# Designing a minibinder for UPF0250 protein COSY_0496

A tyrosine stands where a short loop runs into a strand on UPF0250 protein COSY_0496, from Vesicomyosocius okutanii subsp. Calyptogena okutanii. That loop and the neighboring strands form the site for a two-helix, 69-residue minibinder.

Target sequence: MITVNSTSETLFNFPCDYSIKIFGKNCEKFQNTICTIVERHTHKLNPNKITKKHSSKGNYVSFSIRIIANSRIQLDSINQDLKNCNLVSYVL

Starting binder: SIEALRRRARRGASEFAARTLRRELARANGPADRRAIREDLADLLGFMMEVLEEERQEALRRARRRALQ

In silico complex, binder last:
């Protein structure tokens, strides 16, 4: 559980642009799985706001998904659902 | 702060990789398996750090551009 005091509210002016970084093993279902999770909590994702990177050996991928975040609770919910996904190694 | 959140994320990635490495090595079946596990986790950790560093550099570039306006 992340505990935030009153100063954290001054760091985010919602609605705001937020970029979620998601790391996992390179597999065929990864992108669709994480996009489905994120879309549960936000607007339909714009493909132009999604970028992908591969590790040098190709075994891992990183996705950057830009969204308009409306609240800290929304961001925390997205993070929790992604962390519960077995394809996801790490979320920023 | 945004910088504090990003520093926490980098520490979290390092701690995740370290825990995963220890867990996988405890279950490893010999030296070749241990080598493969170390190489795989090094690839993942290096990749995570590379992506996080690129994001930090982009954030610094944005801040510099904003200050010059």
């Amino acid at each position: 559980m992340i505990t935030v005091n009153s100063t954290s509210e001054t760091l985010f002016n919602f609605p705001c642009d937020y970029s979620i970084k998601i790391f996992g093993k390179n597999c065929e279902k990864f992108q669709n799985t994480i996009c489905t999770i994120v879309e549960r909590h936000t607007h339909k994702l714009n493909p132009n706001k999604i970028t992908k990177k591969h590790s040098s050996k190709g075994n891992y991928v990183s996705f950057s998904i830009r969204i308009i975040a409306n609240s800290r609770i929304q961001l925390d919910s997205i993070n929790q659902d992604l962390k519960n996904c077995n394809l996801v190694s790490y979320v920023l | 702060s945004i910088e504090a959140l990003r520093r926490r994320a980098r520490r979290g990635a390092s701690e995740f990789a370290a825990r995963t490495l220890r867990r996988e090595l405890a279950r490893a079946n010999g030296p070749a398996d241990r080598r493969a596990i170390r190489e795989d986790l090094a690839d993942l950790l290096g990749f995570m750090m590379e992506v996080l560093e690129e994001e930090r550099q982009e954030a610094l570039r944005r801040a510099r551009r904003r200050a010059l306006q």

Every structure and outcome here is a computed prediction, not a laboratory measurement. Each design is made from, and compared with, the best one so far, called the template.

## The target's loop and the strands beside it

Problem: What do D43→E and F47→L, both in the binder's second helix, do to the starting design?

Solution: The predicted effect is strongly positive, and this design becomes the template. D43 hydrogen-bonds to target S55 and rests against K57. The longer E43 adds hydrogen bonds to target N59 and the backbone of K57, G58 and N59, a natural setting for a carboxylate. L47 keeps the phenylalanine's contacts except target H54, and binder E50 gains a salt bridge to target K53. This comparison cannot divide the credit.

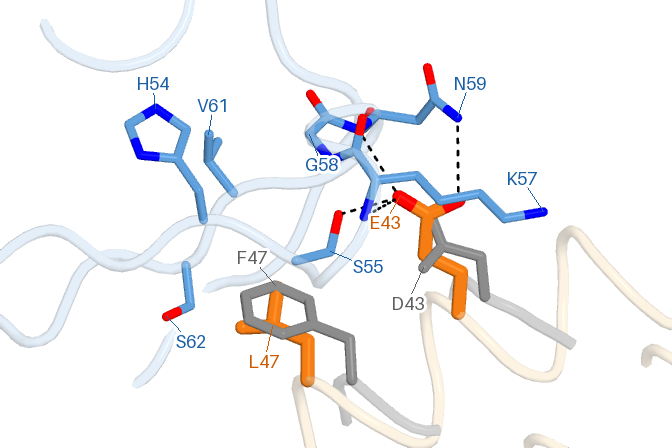
D43→E and F47→L, with old side chains gray, new ones orange and target residues, including S55, K57, N59 and S62, blue. Throughout, dashed lines are the polar contacts of just the one model drawn; only those that persist from model to model count as bonds in the text.

Problem: How does L5→I in the first helix fare together with E43→Y?

Solution: The pair is expected to hurt badly. L5 has no stable contact, while E43 holds the target loop. Losing the carboxylate is a plausible cause, but the binder cannot be placed reliably, so its new contacts are unknown.

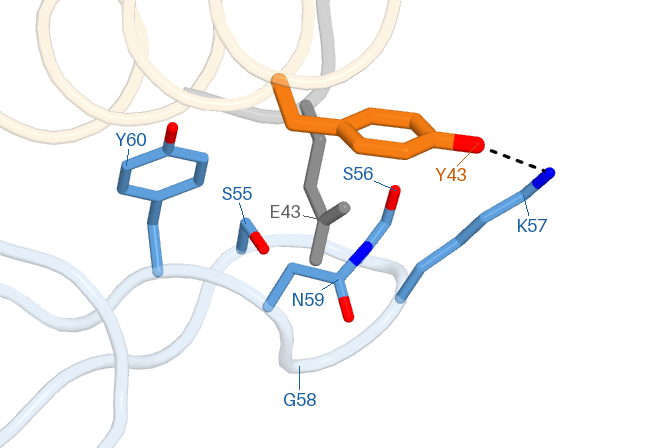
E43→Y beside target residues S55 through Y60.

Problem: What follows from E43→W, L44→M and L47→S along the second helix?

Solution: The predicted effect is negative. The binder shifts, and W43 trades the loop hydrogen bonds for much of the surface L47 had covered. S47 touches only target F23, while M44 adds F23 to its Y60 contact. The tryptophan probably fails to make up for the lost polar bonds.

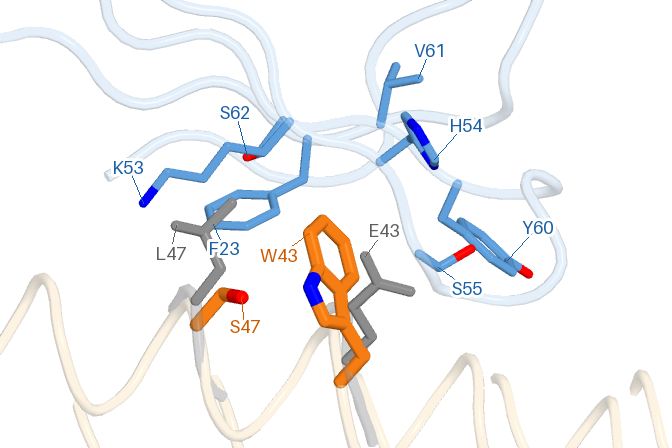
E43→W and L47→S near target F23, K53 and Y60, with the old binder laid onto the new pose.

Problem: Suppose F16→L in the first helix joins L47→V and E50→Q. What happens?

Solution: These changes are expected to hurt. L16 still meets target Y90, but the shorter V47 keeps only target S55 from leucine's broad footprint. Neutral Q50 loses the salt bridge to target K53 and merely grazes it. Either loss could contribute.

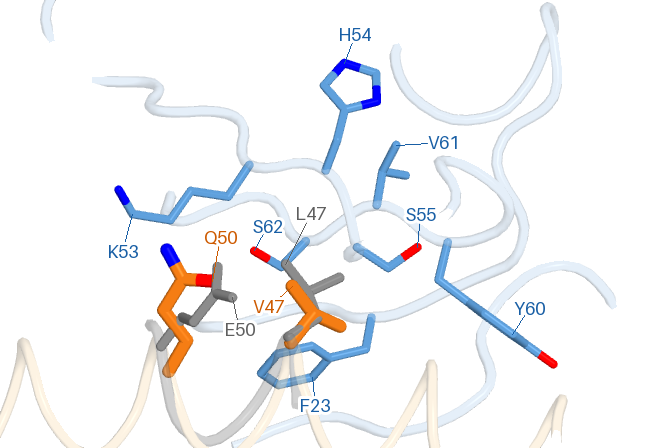
L47→V and E50→Q near target F23, K53, S55 and Y60.

## The aromatic surface: target F23, Y60 and Y90

Problem: What is the effect of L44→V with R62→Q, farther along the same helix?

Solution: It is predicted to be strongly negative. V44 touches target Y60 as leucine does, and binder position 62 has no lasting contact either way. The contacts do not explain the drop, though valine's poor fit to helices may play a part.

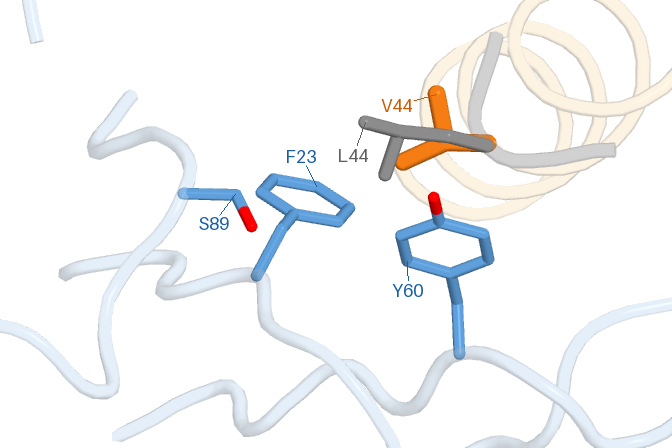
L44→V among target F23, Y60 and S89.

Problem: How does a design with F16→W and V51→D, one change per helix, compare?

Solution: It is expected to fare far worse. W16 keeps the contact with target Y90. D51 stays against target K21 and F23 and forms salt bridges to K21 and K53, while binder E50 loses its own bridge to K53. Placing a charge against a phenylalanine ring may cost more than the new bridges return.

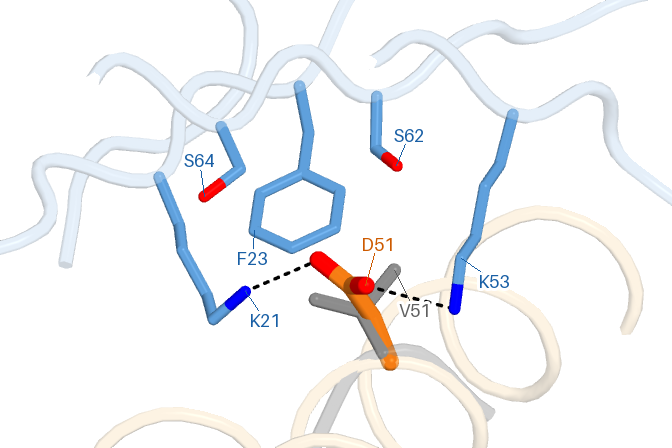
V51→D near target K21, F23 and K53.

Problem: What comes of combining L5→R, A13→I and L44→H?

Solution: The combination is expected to help, and all three changes enter the template. R5, like leucine, has no steady partner. I13 offers target Y90 a larger nonpolar side chain, though alanine's backbone hydrogen bond to it is absent in this model. H44 replaces leucine against target Y60, and binder E55 loses its salt bridge to target K21. Better packing on either tyrosine could explain the gain, but no change is isolated.

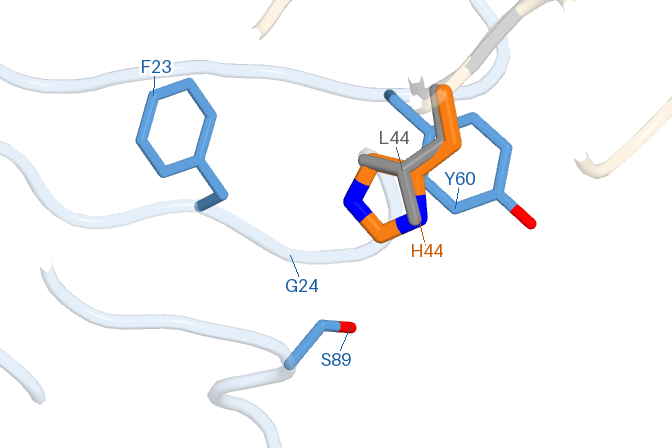
L44→H among target F23, G24, Y60 and S89.

## Along the binder's second helix

Problem: Where do E43→L and E50→Y leave the design?

Solution: Far behind the template, with a strongly negative predicted effect. L43 touches target K57 and Y60, but its side chain cannot hydrogen-bond to the loop. Y50 lies against target K53 without glutamate's salt bridge. Nonpolar contact seems a poor substitute for these polar interactions.

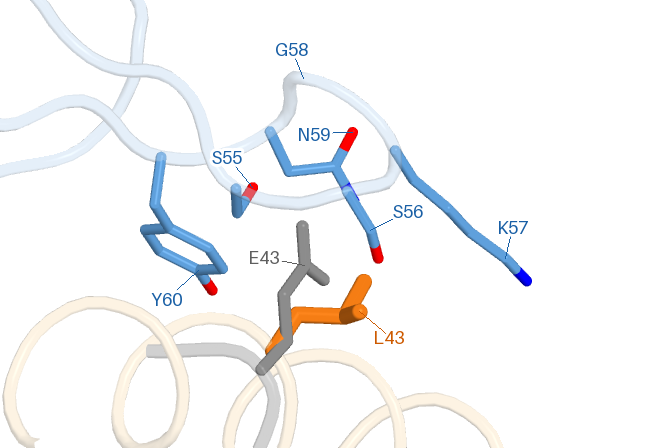
E43→L beside target residues S55 through Y60.

Problem: What happens with three larger side chains, G12→I, H44→Y and L47→W?

Solution: They are expected to hurt considerably. I12 presses on target Y90, which glycine only skims. Y44 adds target F23 and G24, while W47 loses F23 and Y60. The binder moves, breaking the hydrogen bonds from its D40 to target Y60 and its E43 to target S55. The added bulk may prevent the original fit.

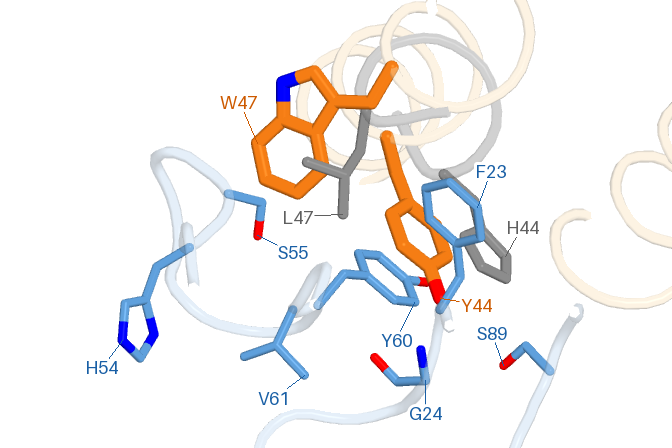
H44→Y and L47→W near target F23, G24, H54 and Y60.

Problem: Toward the binder's C-terminus, what do Q57→E and L68→R do?

Solution: The predicted effect is neutral, and the template stays. Neither position holds a target contact before or after, which probably explains the tolerance.

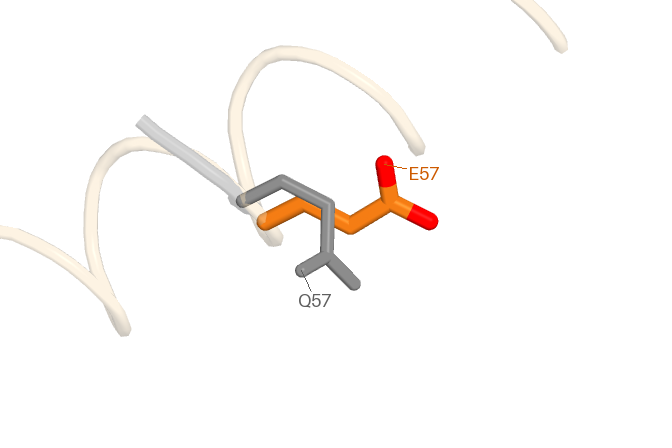
Q57→E, with no target residue close enough to draw.

Problem: How does the template respond to I13→V, D40→T and V51→Y?

Solution: The predicted effect is large and negative. V13 only brushes target Y90, where isoleucine packs, and T40 loses aspartate's hydrogen bond to target Y60. Y51 extends beyond target K21 and F23 to K53, S62, F63 and S64, hydrogen-bonding to S62. That wider footprint may fit poorly, or the other losses may outweigh it.

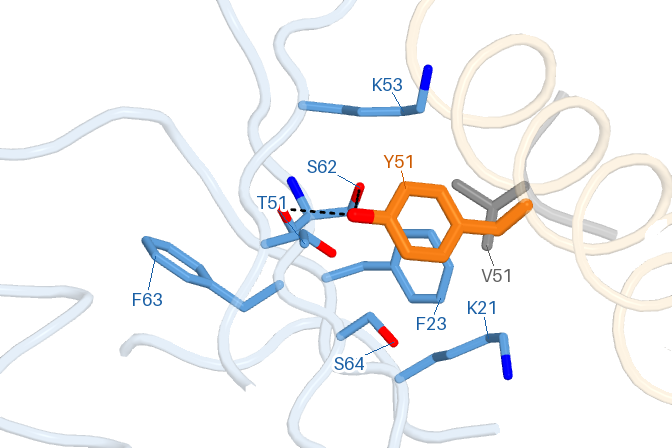
V51→Y near target K21, F23, K53, S62 and S64.

## The flanks of the interface

Problem: What does the charge reversal E24→R in the first helix do?

Solution: It is expected to help slightly and joins the template. E24 has no stable contact, and R24 just reaches target Y60. So faint a contact offers little explanation.

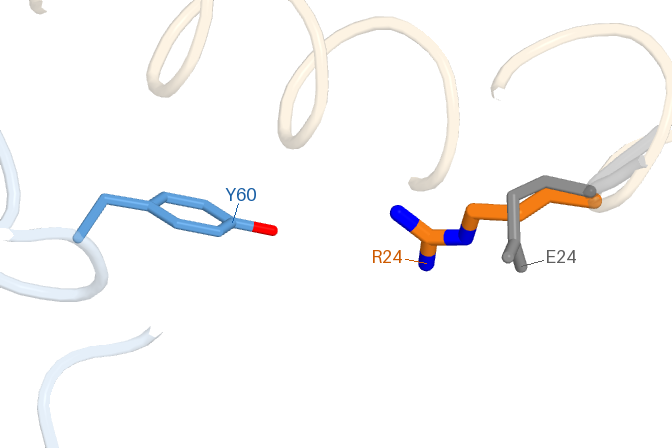
E24→R near target Y60.

Problem: What is the effect of E55→M in the second helix?

Solution: Essentially none is predicted, so the template is unchanged. E55 grazes target K21, whereas M55 settles against K21 and L92. That added packing appears insufficient by itself.

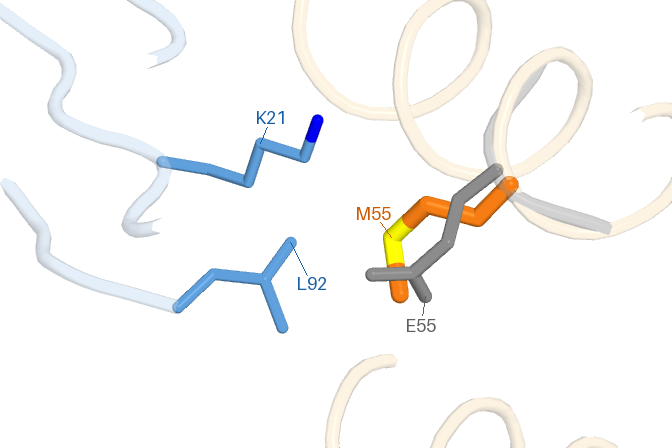
E55→M beside target K21 and L92.

Problem: What if A9→L in the first helix accompanies E55→M?

Solution: The predicted effect is positive, and both changes enter the template. A9 only skims target Y90 and L92, but L9 packs against L92, as do binder M55 and I13. Binder G12 also gains a backbone hydrogen bond to target Y90. Since E55→M alone is neutral, A9→L makes the difference, by itself or with methionine, perhaps by completing a nonpolar cluster.

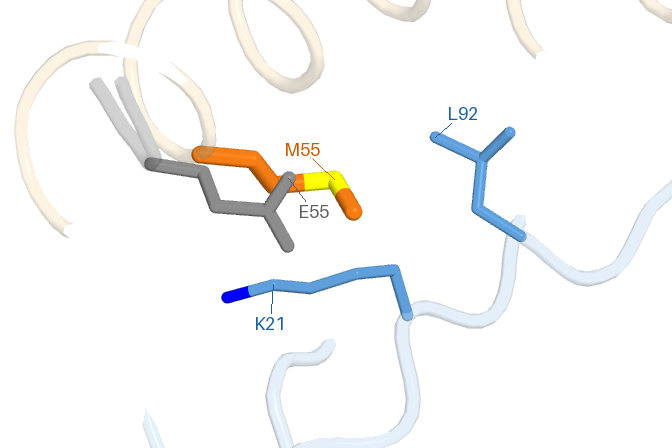
E55→M with target K21 and L92.

Problem: How does E43→D, a return to the starting residue, compare?

Solution: It is expected neither to help nor to hurt, and the template keeps E43. D43 gives up the bonds to target G58 and N59 but hydrogen-bonds to S55 and the backbone of S56 and K57. Either acid seems to suit the loop. This hints that F47→L drives the first design's gain, although the surrounding sequence now differs.

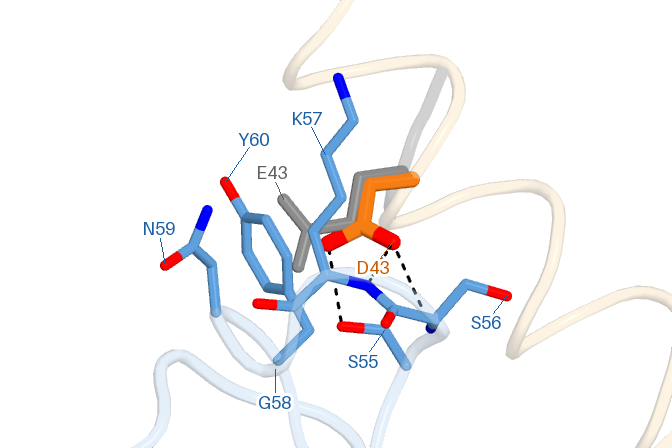
E43→D beside target residues S55 through Y60.

## The whole interface

The best design carries L5→R, A9→L, A13→I, E24→R, D43→E, L44→H, F47→L and E55→M. It is predicted to be far better than the start, and its interface is modelled with confidence.

Best design: SIEARRRRLRRGISEFAARTLRRRLARANGPADRRAIREDLAEHLGLMMEVLEEMRQEALRRARRRALQ

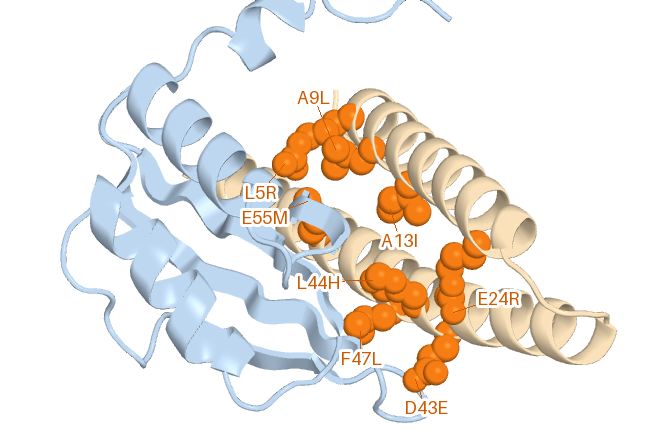
The final complex, with the target pale blue, the binder pale orange and side chains that differ from the start as orange spheres.

On the binder's second helix, the predictions favor an acid at 43, glutamate or aspartate, to hydrogen-bond with the target loop. They favor leucine at 47, spanning target F23, Y60 and their neighbors, with nonpolar M48 and V51 also covering F23. Histidine at 44 suits target Y60 and hydrogen-bonds to S89 in the final model. Around this core, binder D40 hydrogen-bonds to target Y60, and binder E50 pairs with target K53.

Over target Y90 and L92, the predictions favor a nonpolar patch made of binder L9, I13 and F16, joined by M55 from the second helix.

Designs are predicted to suffer when they remove the acids at binder positions 40, 43 or 50, put serine, valine or tryptophan at 47, put valine at 44, or put aspartate or tyrosine at 51. Each of those changes comes with others, so the individual warnings are inferences. Overall, the predictions favor adding nonpolar contact around target L92 while leaving the loop's hydrogen bonds and the central packing intact.